# Minibinder swaps against deoxycytidylate deaminase

The target is deoxycytidylate deaminase from Methylobacterium.

Target sequence: MTYSQKWDLRFLEMADMVAGWSKDPSSKVGAVLVRPDRTLASVGFNGFPRGLNDAAELYADRDYKIATVRHAEENAIGFAKDQSLEGHTLYVSGLPPCCSCASEIIQSGIARVVARHNMVPVRWVRNMSWAIDNMLAKGIVVDTYDGHTGTWHEITRPADLWLEAVEGSDPAAQACACAA

Starting binder: SRAFTPDERAEYDEALAAIRRLAATSDDAEFIRRGAEVMADLILRMLRRAGGPDISDDDDYVLQRLLRELAAEFGKDRVFRILFDALAIAERAQ

Here is the predicted structure of the unmutated complex.
Amino acid sequence: MTYSQKWDLRFLEMADMVAGWSKDPSSKVGAVLVRPDRTLASVGFNGFPRGLNDAAELYADRDYKIATVRHAEENAIGFAKDQSLEGHTLYVSGLPPCCSCASEIIQSGIARVVARHNMVPVRWVRNMSWAIDNMLAKGIVVDTYDGHTGTWHEITRPADLWLEAVEGSDPAAQACACAA
Amino acid sequence: SRAFTPDERAEYDEALAAIRRLAATSDDAEFIRRGAEVMADLILRMLRRAGGPDISDDDDYVLQRLLRELAAEFGKDRVFRILFDALAIAERAQ
């Protein structure tokens, strides 16, 4: 299957913009869900459920935040009104999804994840390796963009994610919100 | 890329030398297994000095440099396995 890198980059840039709407001071992640015909299905950013108190002190309360925050991926999937997400592509402004979000992606029928290629914090290597293995086992395509070098990577095994990060971090890449 | 401090250089050189010795004296399975123990000891020291769930940015820089050198010498798949297993050891020890 041939993807349009021009459109992929546009949707990644849109995910970056959506990430800026997050009130989480530690981690700002945006996600954009796109139909096979490149129309926009939904967007999401990490944050407390819609309608709850989102005061800064609640985000500063780590126990409350971890218990309450939803990931950008979770919100993008949860806000989608489509009857089926089969064939959809999920764009994430940060690193590939954690194992929990990967499970939700698999159950949704999403066909492809596009994320950023950057240094993975060592504590997350095992969790993200499981996420990659599980998505690949279900035939989900995982692609990453390195904004520092302008290169695309097709992730075919967890090692592709880790050992090909370039020197100098990409400031736009961040770990999953619950991982913070 | 920044230069290592003397402490960083010493820790990097020690880990690299230990892994090289294992490669010279072990079959592949033993290299992976014992390499993971060496790497886990390094990671645990880094975690303890950070005082939290994450190693510091400076220690992460040193660890990433070490992993790149090891991958160049021994192949990225074997080094990934060493790292993966080392993290499992470190998580159990915490």

Every structure and binding outcome here is computed, and none has been measured.

## F80H

F80H, in the binder's helix 4, is predicted to improve binding. Phe80 lies against the target's Pro158, Ala159 and Trp162, and His80 keeps the latter two. Those contacts do not explain the gain, although histidine's polar ring can form hydrogen bonds that phenylalanine cannot. This mutant becomes the parent, the design on which further swaps are made.

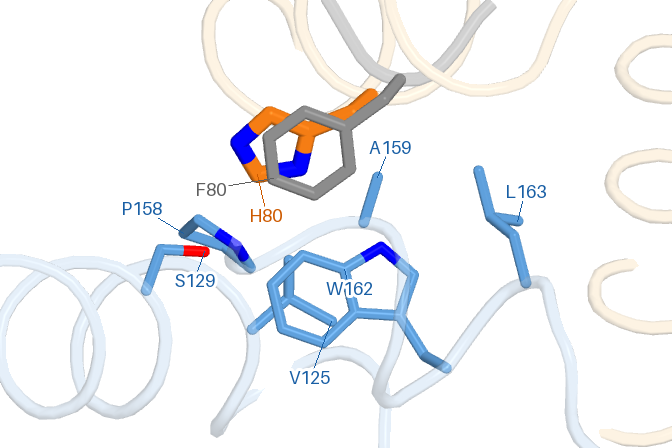
F80H beside target Ala159 and Trp162, with the old side chain gray, the new one orange and target residues blue. These views use one predicted model apiece and draw its polar contacts as dashes; the discussion ignores those that don't recur across predictions.

## L67M

Predicted binding improves with L67M in helix 3. In the parent, Leu67 only grazes target Leu163, whereas the longer, more flexible Met67 rests on target Trp162. Binder Asp60 also settles against the target's Pro121 and Val122, hydrogen bonding to the Val122 backbone, so the benefit may be partly indirect. Met67 is carried forward.

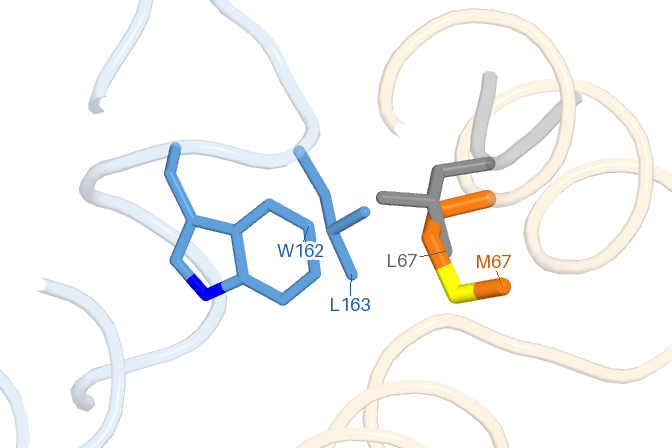
L67M with target Trp162 and Leu163.

## S1K and R68V

Together, S1K and R68V leave predicted binding about the same. At the binder's N-terminus, Lys1 forms a salt bridge with target Glu167 in place of Ser1's backbone hydrogen bond. In helix 3, Arg68 leans on target Met119 and hydrogen bonds to the Ala165 backbone, while the short Val68 hardly reaches the target. Gain and loss may cancel, or both may be unimportant. Neither swap is kept.

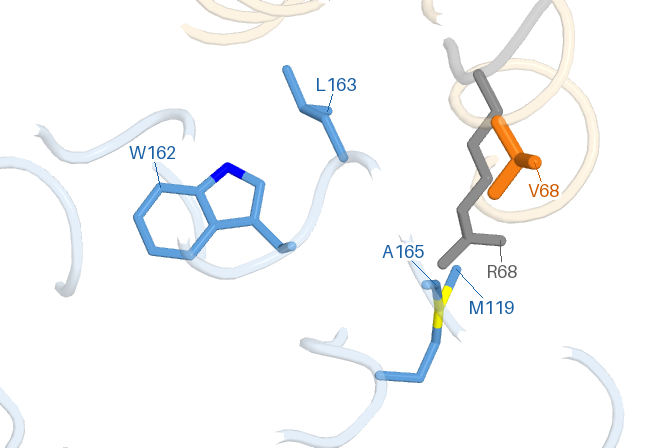
R68V near target Met119, Leu163 and Ala165.

## H80N

H80N is predicted to impair binding severely. As modelled in the current parent, His80 hydrogen bonds to the target's Ser129 and Trp162 and touches Ala159. Asn80 retains the Trp162 bond and the Ala159 contact but loses Ser129, and binder Leu87 comes off target Val122. Phenylalanine also fared worse than histidine, so the site probably favors a ring and polarity together. His80 stays.

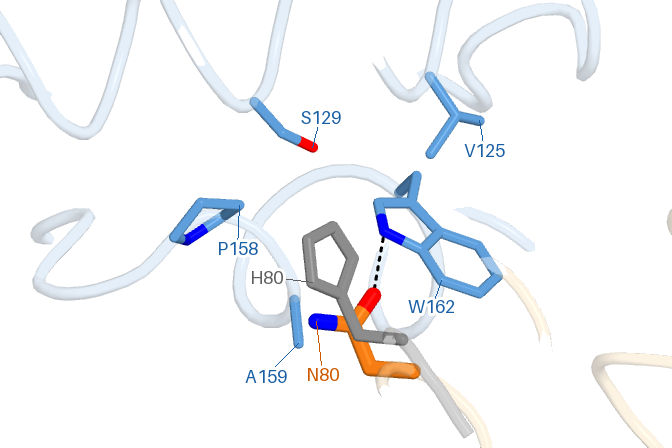
H80N among target Ser129, Ala159 and Trp162.

## Y61K and D77M

The pair Y61K and D77M is predicted to impair binding. Tyr61, in helix 3, lies along target Glu167 and hydrogen bonds to it, but Lys61 finds no lasting partner despite its complementary charge. In helix 4, Met77 still touches target Arg157 but cannot form Asp77's salt bridge. Either loss could be responsible, and both swaps are dropped.

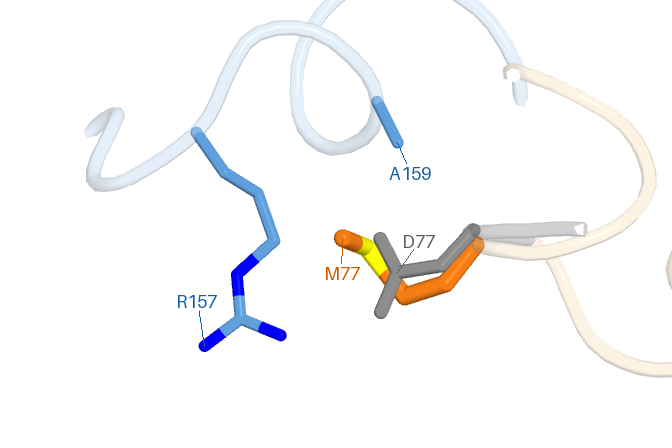
D77M beside target Arg157 and Ala159.

## D60N

Predicted binding is essentially unchanged by D60N in helix 3. Asp60 sits against the target's Pro121 and Val122 and bonds to the Val122 backbone, while Asn60 merely brushes Met119 and Val122. Binder Leu63 also leaves Val122. These losses cost surprisingly little, suggesting that a similarly sized neutral residue can serve in this parent. Asp60 is retained.

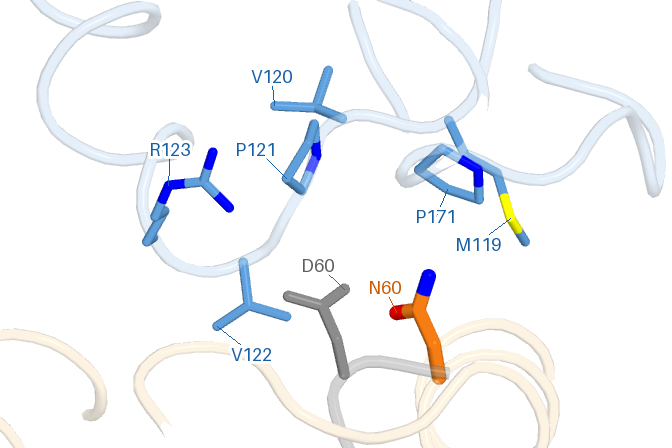
D60N along the target loop from Met119 to Arg123.

## L87F

L87F, in helix 4, is predicted to improve binding. Leu87 touches the target's Val122 and Arg126, and Phe87 extends that reach to Arg123 and Val125. The broad ring plausibly covers more of a surface formed by valines and the hydrocarbon stems of arginines. Binder Ile55 and Asp60 also gain contact with Arg123, although His80 loses its bond to Trp162. This mutant is the new parent.

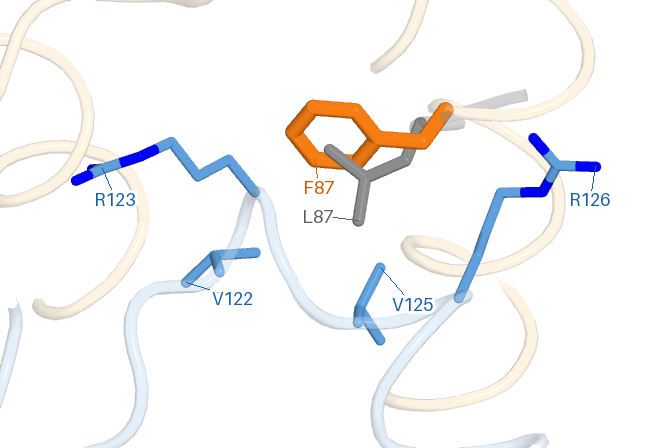
L87F against target Val122, Arg123, Val125 and Arg126.

## D77Y

With D77Y, predicted binding holds level. The binder gives up Asp77's salt bridge to target Arg157, and Tyr77 instead lies against Arg157 and Ala159. The bridge appears replaceable, which casts some suspicion on Y61K in the earlier pair without isolating it. The parent is unchanged.

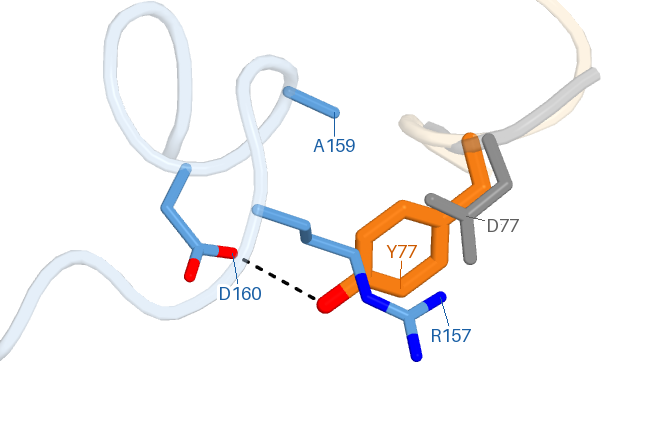
D77Y near target Arg157, Ala159 and Asp160.

## I55Y

A large drop in predicted binding follows I55Y, in the binder loop before helix 3. Both Ile55 and Tyr55 touch target Arg123, but binder Asp60 loses its hold on Pro121 and on the Val122 and Arg123 backbone. The bulkier ring may disturb the fit around this target loop. Asp60's losses alone may not explain the drop, since D60N shed similar contacts harmlessly. The swap is discarded.

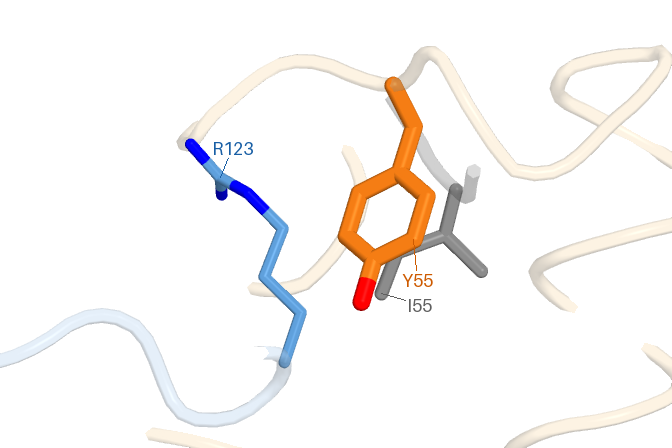
I55Y next to target Arg123.

## D7E and K76I

Combining D7E and K76I is predicted to improve binding. Position 7, in helix 1, has no persistent target contact with either side chain. Lys76, in helix 4, touches the target's Ala159 and Leu163 and forms a salt bridge with Asp160, but sits near the like-charged Arg157. Ile76 drops both charge interactions and adds Trp162 to the nonpolar contacts. Better hydrophobic packing and less repulsion could explain the gain, though neither swap is tested alone. Both are carried forward.

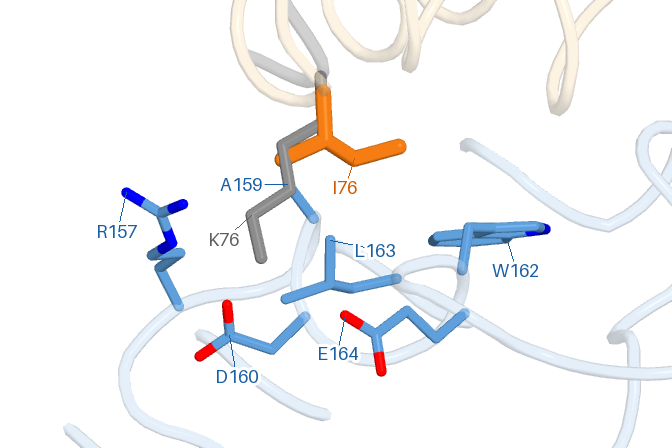
K76I amid target Arg157, Ala159, Asp160, Trp162 and Leu163.

## M67L

The reversion M67L makes no real difference to predicted binding. Leu67 now rests on target Trp162 just as Met67 does. Methionine's earlier advantage therefore seems to depend on the surrounding design, perhaps mattering only when leucine misses the tryptophan. The parent keeps Met67.

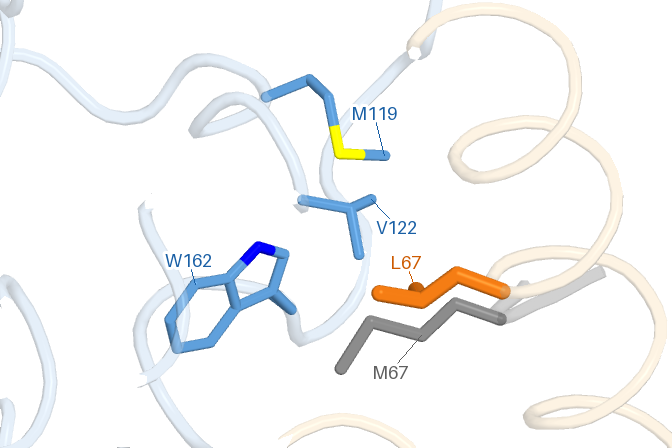
M67L with target Met119, Val122 and Trp162.

## D77Q and F84Y

D77Q with F84Y, both in helix 4, is predicted to bind about as well as the parent. Gln77 trades the salt bridge with target Arg157 for simple contact. Phe84 covers the target's Val125, Arg126, Ser129 and Trp130. Tyr84 keeps Arg126 and Ser129, loses Val125, and meets Trp130 through a hydrogen bond. The added hydroxyl seems tolerated in this pair, but neither swap is adopted.

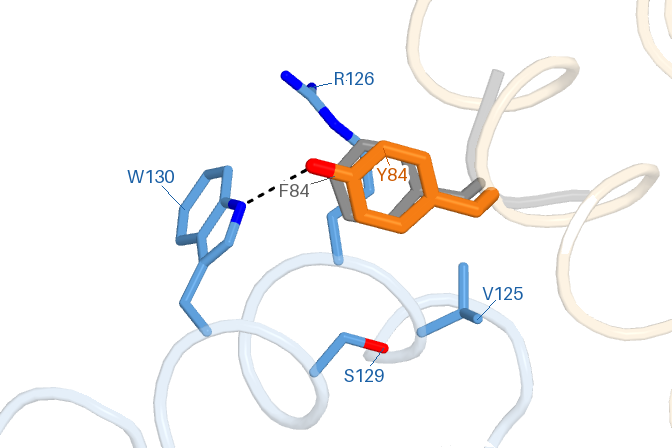
F84Y against target Val125, Arg126, Ser129 and Trp130.

## M67I

M67I is neutral for predicted binding. Ile67 preserves Met67's contact with target Trp162 and adds Met119, while binder Gln64 comes away from target Val122. In this parent, any of the similarly sized aliphatic side chains tried seems adequate against the tryptophan. Met67 remains.

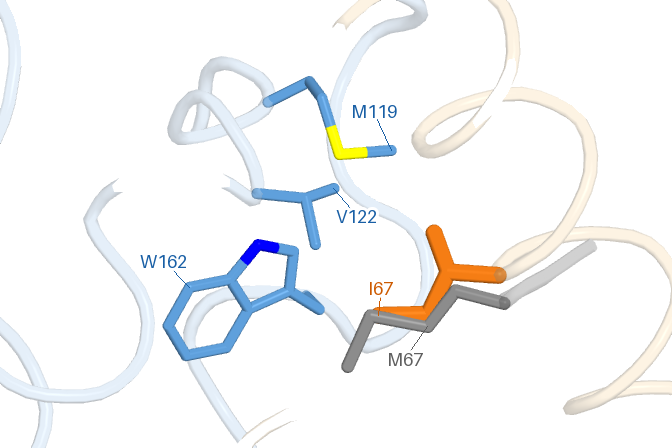
M67I between target Met119 and Trp162.

## D60F

D60F is predicted to impair binding sharply. By now Asp60 touches the target's Pro121 and Val122, hydrogen bonds to the Val122 and Arg123 backbone, and forms a salt bridge with Arg123. Phe60 contacts only Met119. The binder shifts position, and its Ile55 and Asp57 lose Arg123, although Asp54 picks it up. Since asparagine was tolerated in an earlier parent, nonpolar bulk is a likelier cause than lost charge alone. The swap is rejected.

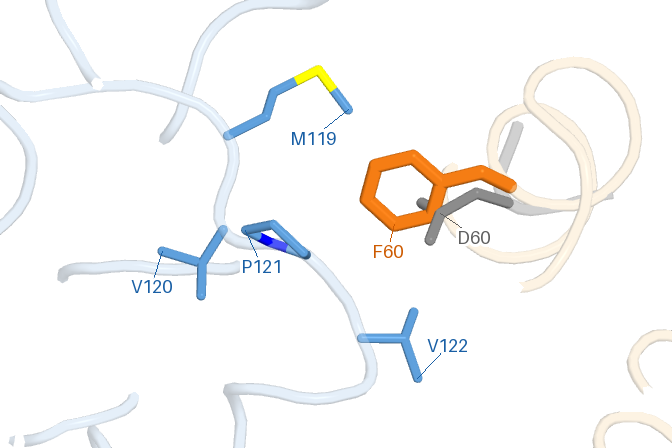
D60F near target Met119, Pro121 and Val122, with the old binder superimposed on the new pose.

## F87S

Predicted binding falls steeply with F87S. Phe87 spans the target's Val122, Arg123, Val125 and Arg126, whereas the small, polar Ser87 reaches only Arg126. Binder Phe84 also loses target Val125. The order of phenylalanine over leucine, with serine far behind phenylalanine, suggests that this patch rewards hydrophobic coverage. Phe87 stays.

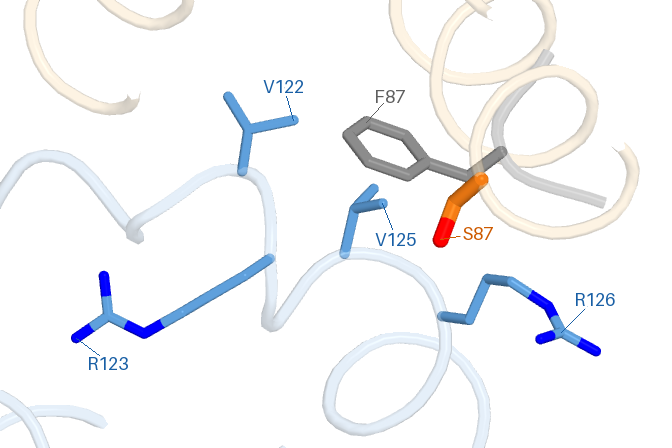
F87S facing target Val122, Arg123, Val125 and Arg126.

## The resulting design

The best design carries D7E, L67M, K76I, F80H and L87F. It is predicted to bind far better than the starting binder, with a confidently modelled interface.

Final binder: SRAFTPEERAEYDEALAAIRRLAATSDDAEFIRRGAEVMADLILRMLRRAGGPDISDDDDYVLQRLMRELAAEFGIDRVHRILFDAFAIAERAQ

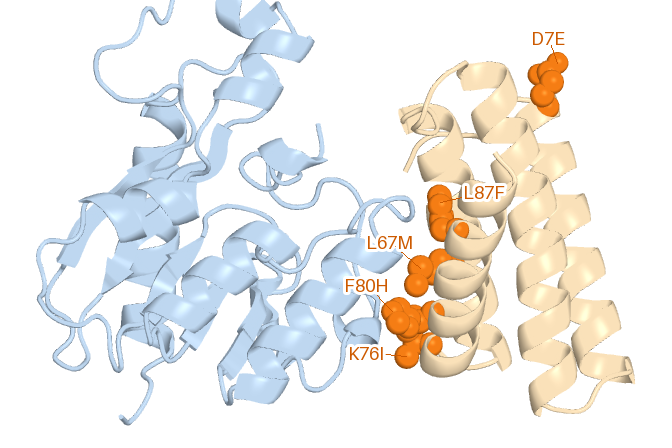
The final complex, with the target pale blue, the binder pale orange and side chains that differ from the start as orange spheres.

## What the target favors

The predictions favor a binder whose helices 3 and 4 cover two neighboring target regions. Over the target's Val122 to Trp130, they favor a large hydrophobic ring at binder position 87, with an aromatic neighbor at 84. Around target Trp162, they favor histidine at 80, which can also bond to Ser129, and a medium-sized aliphatic residue at 67. Isoleucine suits position 76, though its support comes from a paired swap.

Beside the target loop from Pro121 to Arg123, the models prefer a compact polar residue at binder position 60 and isoleucine over tyrosine at 55. Binder Tyr61 is prudent to keep against target Glu167, while the salt bridge from position 77 to target Arg157 appears optional. The swaps to avoid, by prediction, are those that put aromatic bulk at 55 or 60, or small polar side chains in place of the rings at 80 and 87.